The starting design is an 86-residue helical minibinder, modelled against large ribosomal subunit protein uL22 from Alphaproteobacteria.

Target sequence: MSKDKNPRRVADNEAMAKTRMLRTSPQKLNLVAAMIRGKKVEKALTDLTFSKKRIAGDVKKCLQSAIANAENNHNLDVDELVVAEAWVGKNLVMKRGRPRARGRFGKIVKPFSELTITVRQVEEQA

Starting binder: GEEELFDAIMTAIFENVEYFDSESQLDFALSFLQYLVENIEEADEGISYFVENVSDYLIQKYYEKGNLARGSEALEAYDAFPDKFQ

Folding the sequences together gives this model.
Amino acid sequence: MSKDKNPRRVADNEAMAKTRMLRTSPQKLNLVAAMIRGKKVEKALTDLTFSKKRIAGDVKKCLQSAIANAENNHNLDVDELVVAEAWVGKNLVMKRGRPRARGRFGKIVKPFSELTITVRQVEEQA
Amino acid sequence: GEEELFDAIMTAIFENVEYFDSESQLDFALSFLQYLVENIEEADEGISYFVENVSDYLIQKYYEKGNLARGSEALEAYDAFPDKFQ
């Protein structure tokens, strides 16, 4: 019973971070996540830093957390990390009601999403 | 007039976008979305629904077709939409 909190195993050369309740649709978040999958973390950070997309800042913070976890908790070499996974999930849908709104298109719906980034150390051995 | 034609086009896209699949149809909707966002000074609830739903649809369809560049343009258009609407 007490050991059922042993979640997904992360390989010894990997580290992860998760951010929940990002205020964007899964489609919009996944577009940005797709842009960084498979890249070296240095390149991914640069791309996110110079992105004009509002959500890119949140993705960058999540990636930075994964990198910090890799360095501090797994003693991995940051210069050798790649974005191994960038998974997007749906969290909660927040509905916004408008009293007396006549809008025939209905109410605005704002989904919330979660992002999971896994970084992996890849070795370049000569 | 011009305003009536603009509203007619927006309505036609919104009512039919779920059937858009060719890149020319998607590109037309994207161009209209970009024009709308660049030229709007005030929006009502209907325009807000248009921007939210059409941008999500375009991003999904472009992603399915492997066209990340056009998906990126759709997201950037959405981001340019003024936040003063609920």

The binder leans on the target with its third and fourth helices. Its Ser55, Asp56, Ile59, Leu75 and Tyr78 gather around target Lys28, while helix 4 and the tail after it meet target Lys53 and Arg54. Early in helix 3, binder Glu45 and Tyr49 reach a target loop that includes Arg98 and Phe105. All structures and effects on binding here are computed, so treat them as plausible estimates rather than measurements. Each variant is compared with its parent, the best design up to that point.

Q: What does p.Asp56Glu + p.Glu76Tyr do?

A: The pair is predicted to destabilize the complex. In the parent, Asp56 hydrogen-bonds to target Ser25, touches Gln27 and forms a salt bridge with Lys28, while binder Glu76 pairs with target Lys53. The variant cannot be placed reliably. Lengthening one acid and removing the other may disturb both charge pairs.

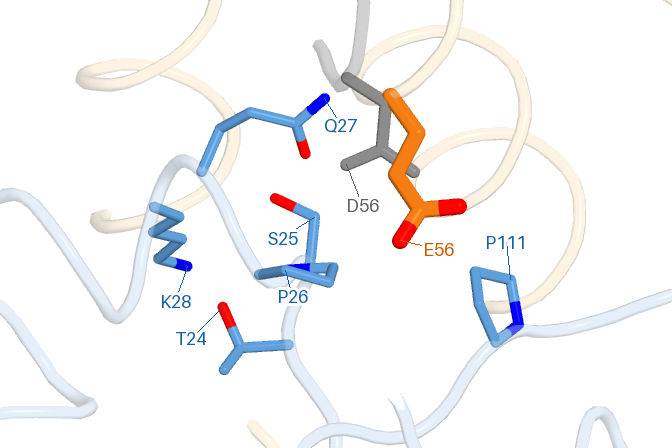
The p.Asp56Glu site, with the old side chain in gray, the new one in orange and target residues, including Ser25, Gln27 and Lys28, in blue. Each close-up shows one of several predicted models, with close polar atoms joined by dashes; only those that persist from model to model count as bonds in the text.

Q: How does p.Leu75Arg fare in helix 4?

A: It is inferior by the score. Leu75 nestles against target Lys28, Leu31 and Lys53, and with arginine the binder's position becomes uncertain. A positive charge between two lysines is probably a poor substitute for a hydrocarbon that can lie along their stems.

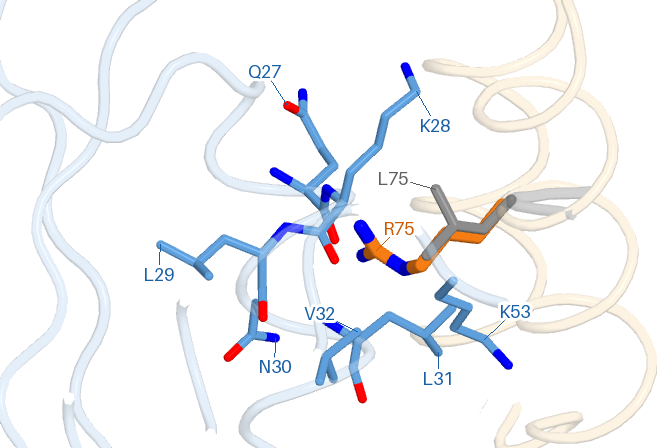
The p.Leu75Arg variant laid onto the parent's pose, near target Lys28, Leu31 and Lys53.

Q: What about p.Tyr49Trp + p.Ser72Glu?

A: This variant is inferior to the parent by the score. Tyr49 lies along target Phe105 through Ile108 and hydrogen-bonds to the Lys107 backbone, and binder Ser72 hydrogen-bonds to target Lys53. Both replacements are larger and may not fit, but there is no dependable model of their contacts.

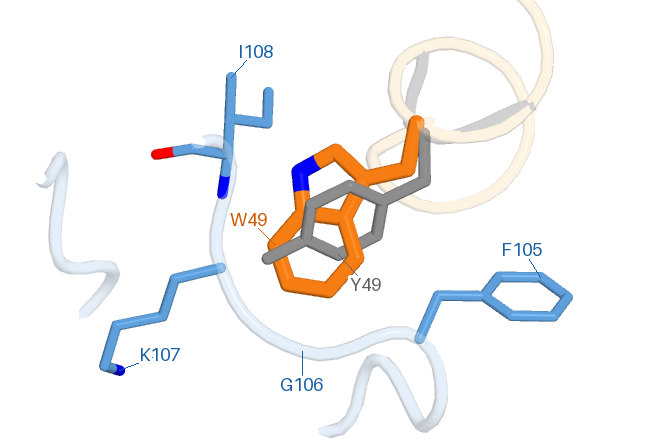
The p.Tyr49Trp change overlaid on the parent's pose, beside target Phe105 through Ile108.

Q: What happens with p.Asp56Tyr?

A: The mutation is predicted to destabilize the complex. Tyrosine gives up the charge that pairs with target Lys28 and brings a large ring to the spot beside Ser25 and Gln27. No clear binding mode emerges, which suggests that this site prefers a compact acid.

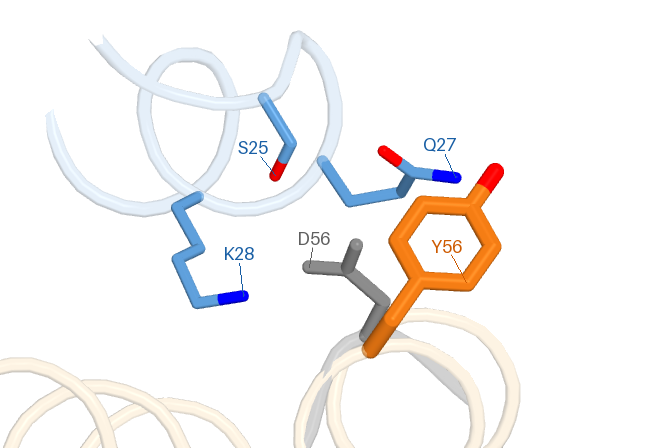
The p.Asp56Tyr change on the parent's pose, with target Ser25, Gln27 and Lys28.

Q: How do two conservative changes, p.Glu45Gln + p.Gln60Asn, compare?

A: Together they are inferior by the score. Glu45 forms a salt bridge with target Arg98, and binder Gln60 rests against target Gln27. Neutralizing the first or shortening the second could loosen helix 3, though the variant's placement is too uncertain to say.

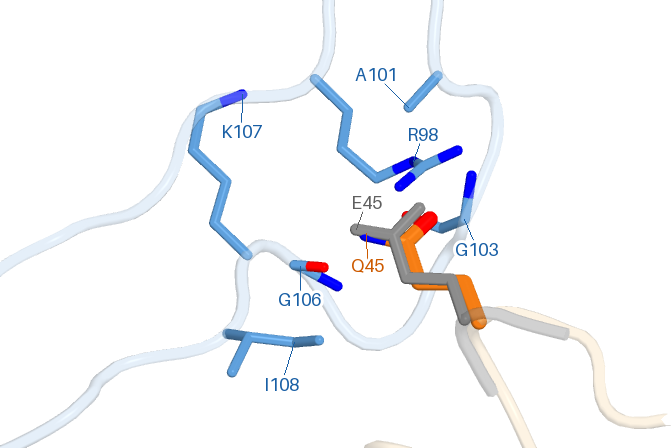
The p.Glu45Gln change on the parent's pose, near target Arg98 and Ala101.

Q: What is the effect of p.Ser55Gln?

A: A less stable complex is predicted. Ser55 hydrogen-bonds to target Lys28. Glutamine can also accept a hydrogen bond, but it may be too long for this crowded spot, and the variant has no trustworthy docked structure.

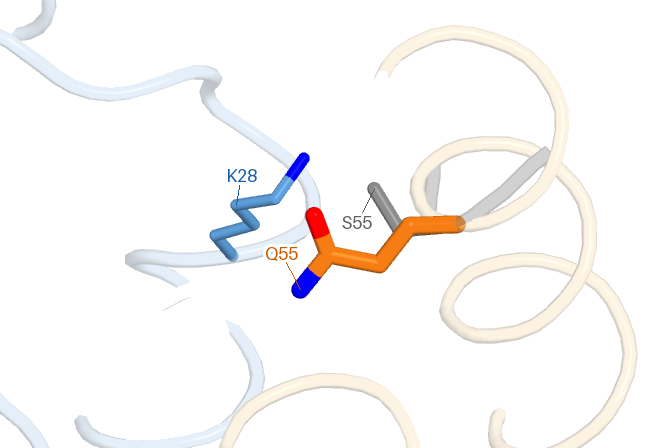
The p.Ser55Gln change on the parent's pose, next to target Lys28.

Q: And p.Tyr78Leu?

A: By the score, it is inferior. Tyr78 lies against target Lys28, and the contacts of its replacement are unresolved. A flat aromatic ring plausibly covers the lysine better than a small branched side chain does.

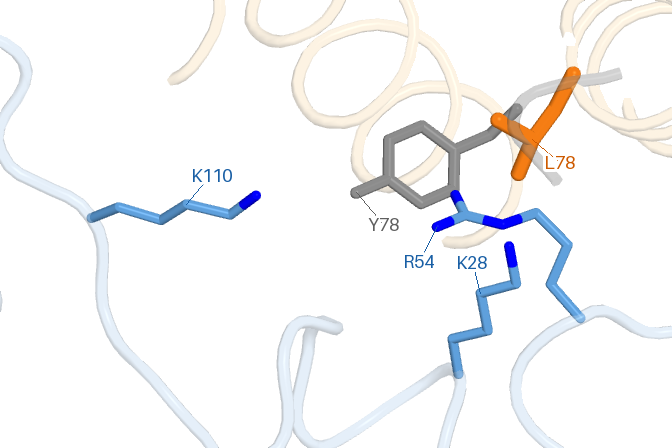
The p.Tyr78Leu site with target Lys28, Arg54 and Lys110.

Q: What does p.Tyr63Met do in helix 3?

A: It is predicted to stabilize the complex, and this variant becomes the parent. Tyr63 hydrogen-bonds to target Asn30, whereas methionine settles against both Asn30 and Leu31, so a flexible nonpolar chain seems to suit this helical surface. Elsewhere, binder Met10, Thr11 and Phe50 gain contact with target Phe105, and binder Glu45 loses its salt bridge to target Arg98. The benefit may therefore be more than local.

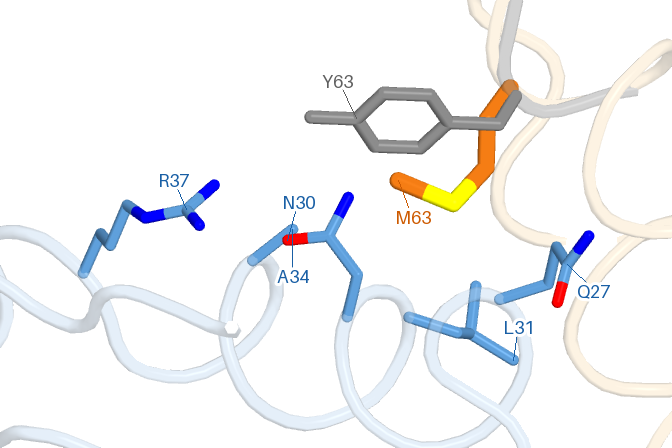
The p.Tyr63Met site with target Asn30, Leu31 and Ala34.

Q: How about p.Ile59Met, one turn away?

A: This variant is far inferior by the score. Ile59 sits against target Gln27 and Lys28, and with methionine the binder has no well-defined position. Both side chains are hydrophobic, so isoleucine's compact, branched shape is probably what matters.

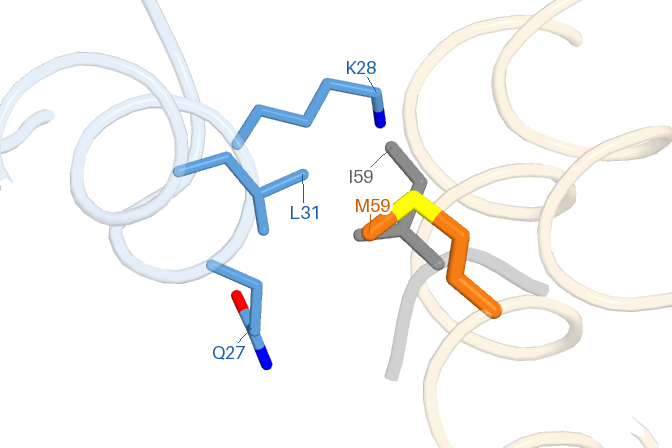
The p.Ile59Met site with target Gln27, Lys28 and Leu31.

Q: What comes of p.Phe14Met in helix 1?

A: It is superior by the score and is carried forward. Old and new side chains both touch target Phe105, while binder Phe50 loses its contact with that ring. Methionine may adapt to the ring more easily, but the contacts alone do not explain the gain.

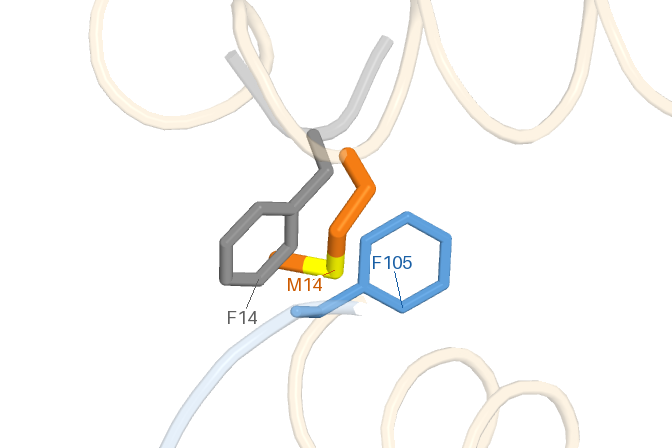
The p.Phe14Met site beside target Phe105.

Q: What does p.Tyr49Leu + p.Asp56Pro do?

A: The pair is predicted to destabilize the complex greatly, leaving its geometry in doubt. It removes both the ring lying along target Phe105, Gly106 and Lys107 and the acid that engages target Ser25 and Lys28. Proline also lacks the backbone hydrogen that a helix uses for bonding, so it may distort helix 3.

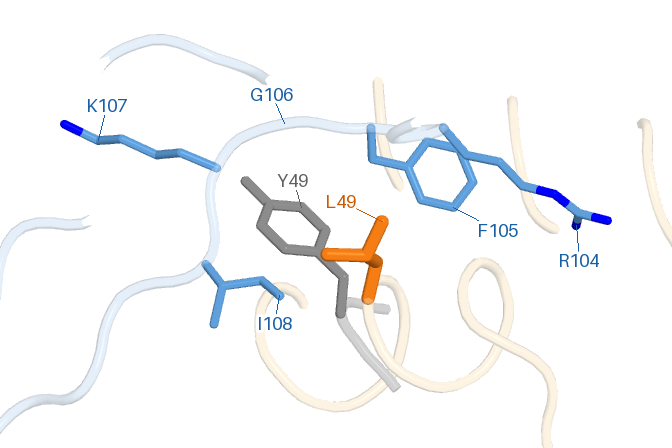
The p.Tyr49Leu change on the parent's pose, along target Arg104 through Ile108.

Q: How does p.Asp79Trp fare?

A: It is inferior by a wide margin in the score. Asp79 holds target Arg54 closely, with hydrogen bonds involving the backbone of each residue. The variant yields no reliable arrangement, and tryptophan's bulk likely obstructs that close approach.

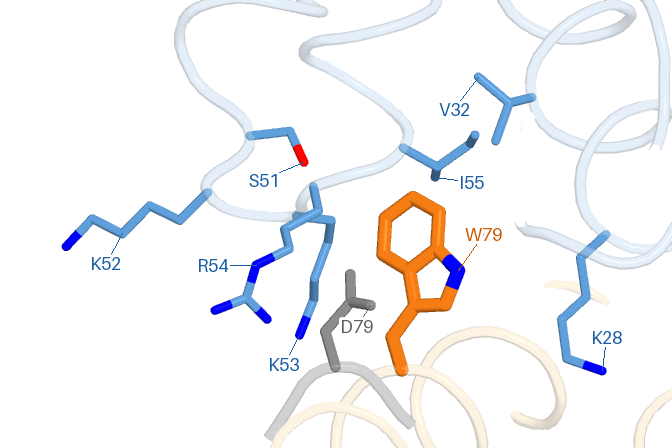
The p.Asp79Trp site with target Lys52, Lys53 and Arg54.

Q: What about p.Tyr49Lys?

A: Lysine is predicted to destabilize the complex. The parent's tyrosine contacts target Phe105, Gly106 and Lys107. Lysine keeps the first two, reaches Ile108 and hydrogen-bonds to the Gly106 backbone. Even with that new bond, a thin charged chain apparently serves this basic loop less well than a broad ring.

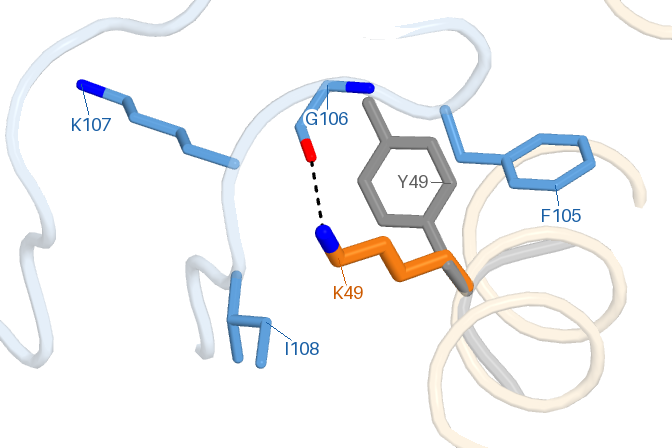
The p.Tyr49Lys site with target Phe105, Gly106, Lys107 and Ile108.

Q: What is the effect of p.Gly46Asp?

A: The variant is superior by the score and takes over as parent. Gly46 only grazes target Arg104 and Phe105. Aspartate presses against both, forms a salt bridge with Arg104 and hydrogen-bonds to its backbone. Binder Thr11 also gains a hydrogen bond to target Arg104, binder Tyr49 gains one to the target Phe105 backbone, and binder Glu52 meets target Lys110. An acid here seems to help seat the whole loop.

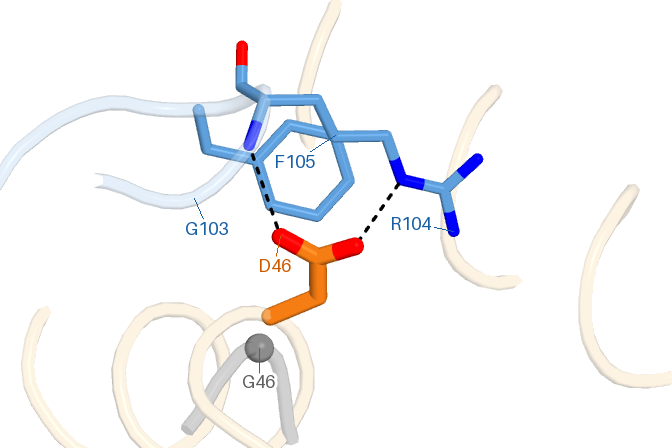
The p.Gly46Asp site with target Gly103, Arg104 and Phe105.

Q: How does p.Leu68Gly + p.Lys84Leu compare?

A: It is predicted to destabilize the complex severely. Leu68 just brushes target Leu31 and Ala34, and the backbone of binder Lys84 hydrogen-bonds to target Arg98. Such light contacts hardly explain the loss, and the variant's own are uncertain. Glycine may weaken helix 4, but neither mutation is tested alone.

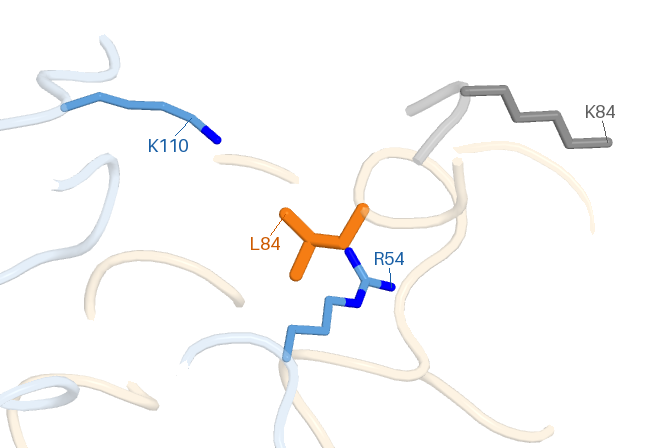
The p.Lys84Leu change on the parent's pose, with target Arg54 and Lys110.

Q: What happens with p.Thr11Asp + p.Tyr49Lys?

A: The combination is much inferior by the score and cannot be positioned with confidence. Thr11 hydrogen-bonds to target Arg104, while binder Tyr49 spans target Phe105 through Ile108 and bonds to the Phe105 backbone. Lysine at 49 is unfavorable by itself in an earlier parent, so it probably contributes. The aspartate's share is unknown.

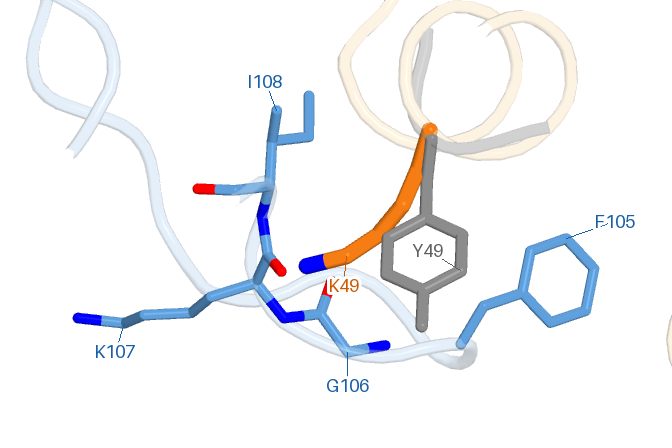
The p.Tyr49Lys change on the parent's pose, beside target Phe105 through Ile108.

Q: And p.Met63Asn?

A: A much less stable complex is predicted. Met63 lies against target Asn30 and Leu31, but asparagine keeps no consistent contact. Binder Ile59 picks up target Leu31, while binder Glu52 loses its packing and salt bridge with target Lys110. Position 63 appears to need more reach and nonpolar surface than asparagine offers.

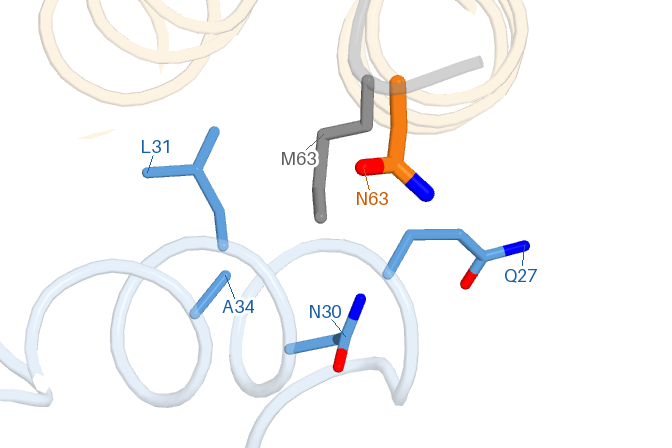
The p.Met63Asn site with target Gln27, Asn30, Leu31 and Ala34.

Q: What does p.Phe6Arg + p.Glu76Asp do?

A: The pair is predicted to stabilize the complex, and both mutations are kept. Neither residue at binder position 6 touches the target consistently. Asp76 retains the salt bridge to target Lys53 without glutamate's packing, and binder Glu52 loses its salt bridge to target Lys110. These contacts do not account for the gain, and neither mutation can be credited separately.

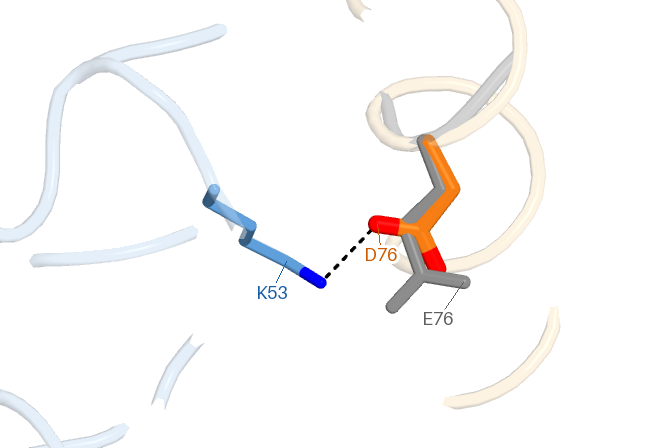
The p.Glu76Asp site beside target Lys53.

The best design overall carries p.Phe6Arg + p.Phe14Met + p.Gly46Asp + p.Tyr63Met + p.Glu76Asp. It is far superior to the start by the score, and its interface is predicted with confidence.

Its sequence: GEEELRDAIMTAIMENVEYFDSESQLDFALSFLQYLVENIEEADEDISYFVENVSDYLIQKYMEKGNLARGSEALDAYDAFPDKFQ

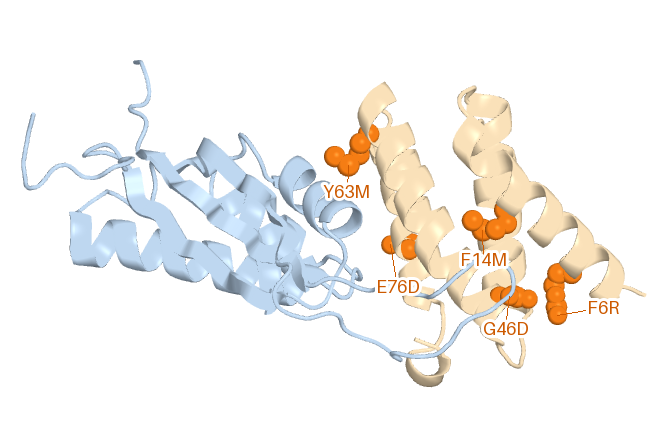
The whole final complex, with the target in pale blue, the binder in pale orange and the side chains that differ from the start as orange spheres.

The predictions favor a binder that meets this basic target with well-placed acids and snug nonpolar side chains. Around target Lys28, that means a small hydrogen-bonding Ser55, a short acidic Asp56, branched hydrophobic Ile59 and Leu75, and aromatic Tyr78. Nearby, flexible Met63 covers target Asn30 and Leu31. Target Lys53 is met by binder Ser72 and an acid at 76, and target Arg54 by binder Asp79, Asp83 and the backbone of Phe81.

At the target loop, the models favor binder Asp46 facing target Arg104, joined by binder Asp7 and Thr11. Target Phe105 is surrounded by binder Met10, Met14 and Tyr49, whose ring continues along the loop.

The predictions argue against adding positive charge at binder positions 49 or 75, enlarging the compact polar residues at 55, 56 or 79, and placing a short polar residue at 63. Proline or glycine within the helices also looks risky, although each appears only alongside another mutation. At 59 and 78, even a hydrophobic replacement is disfavored, so preserve the shape of the side chain as well as its chemistry.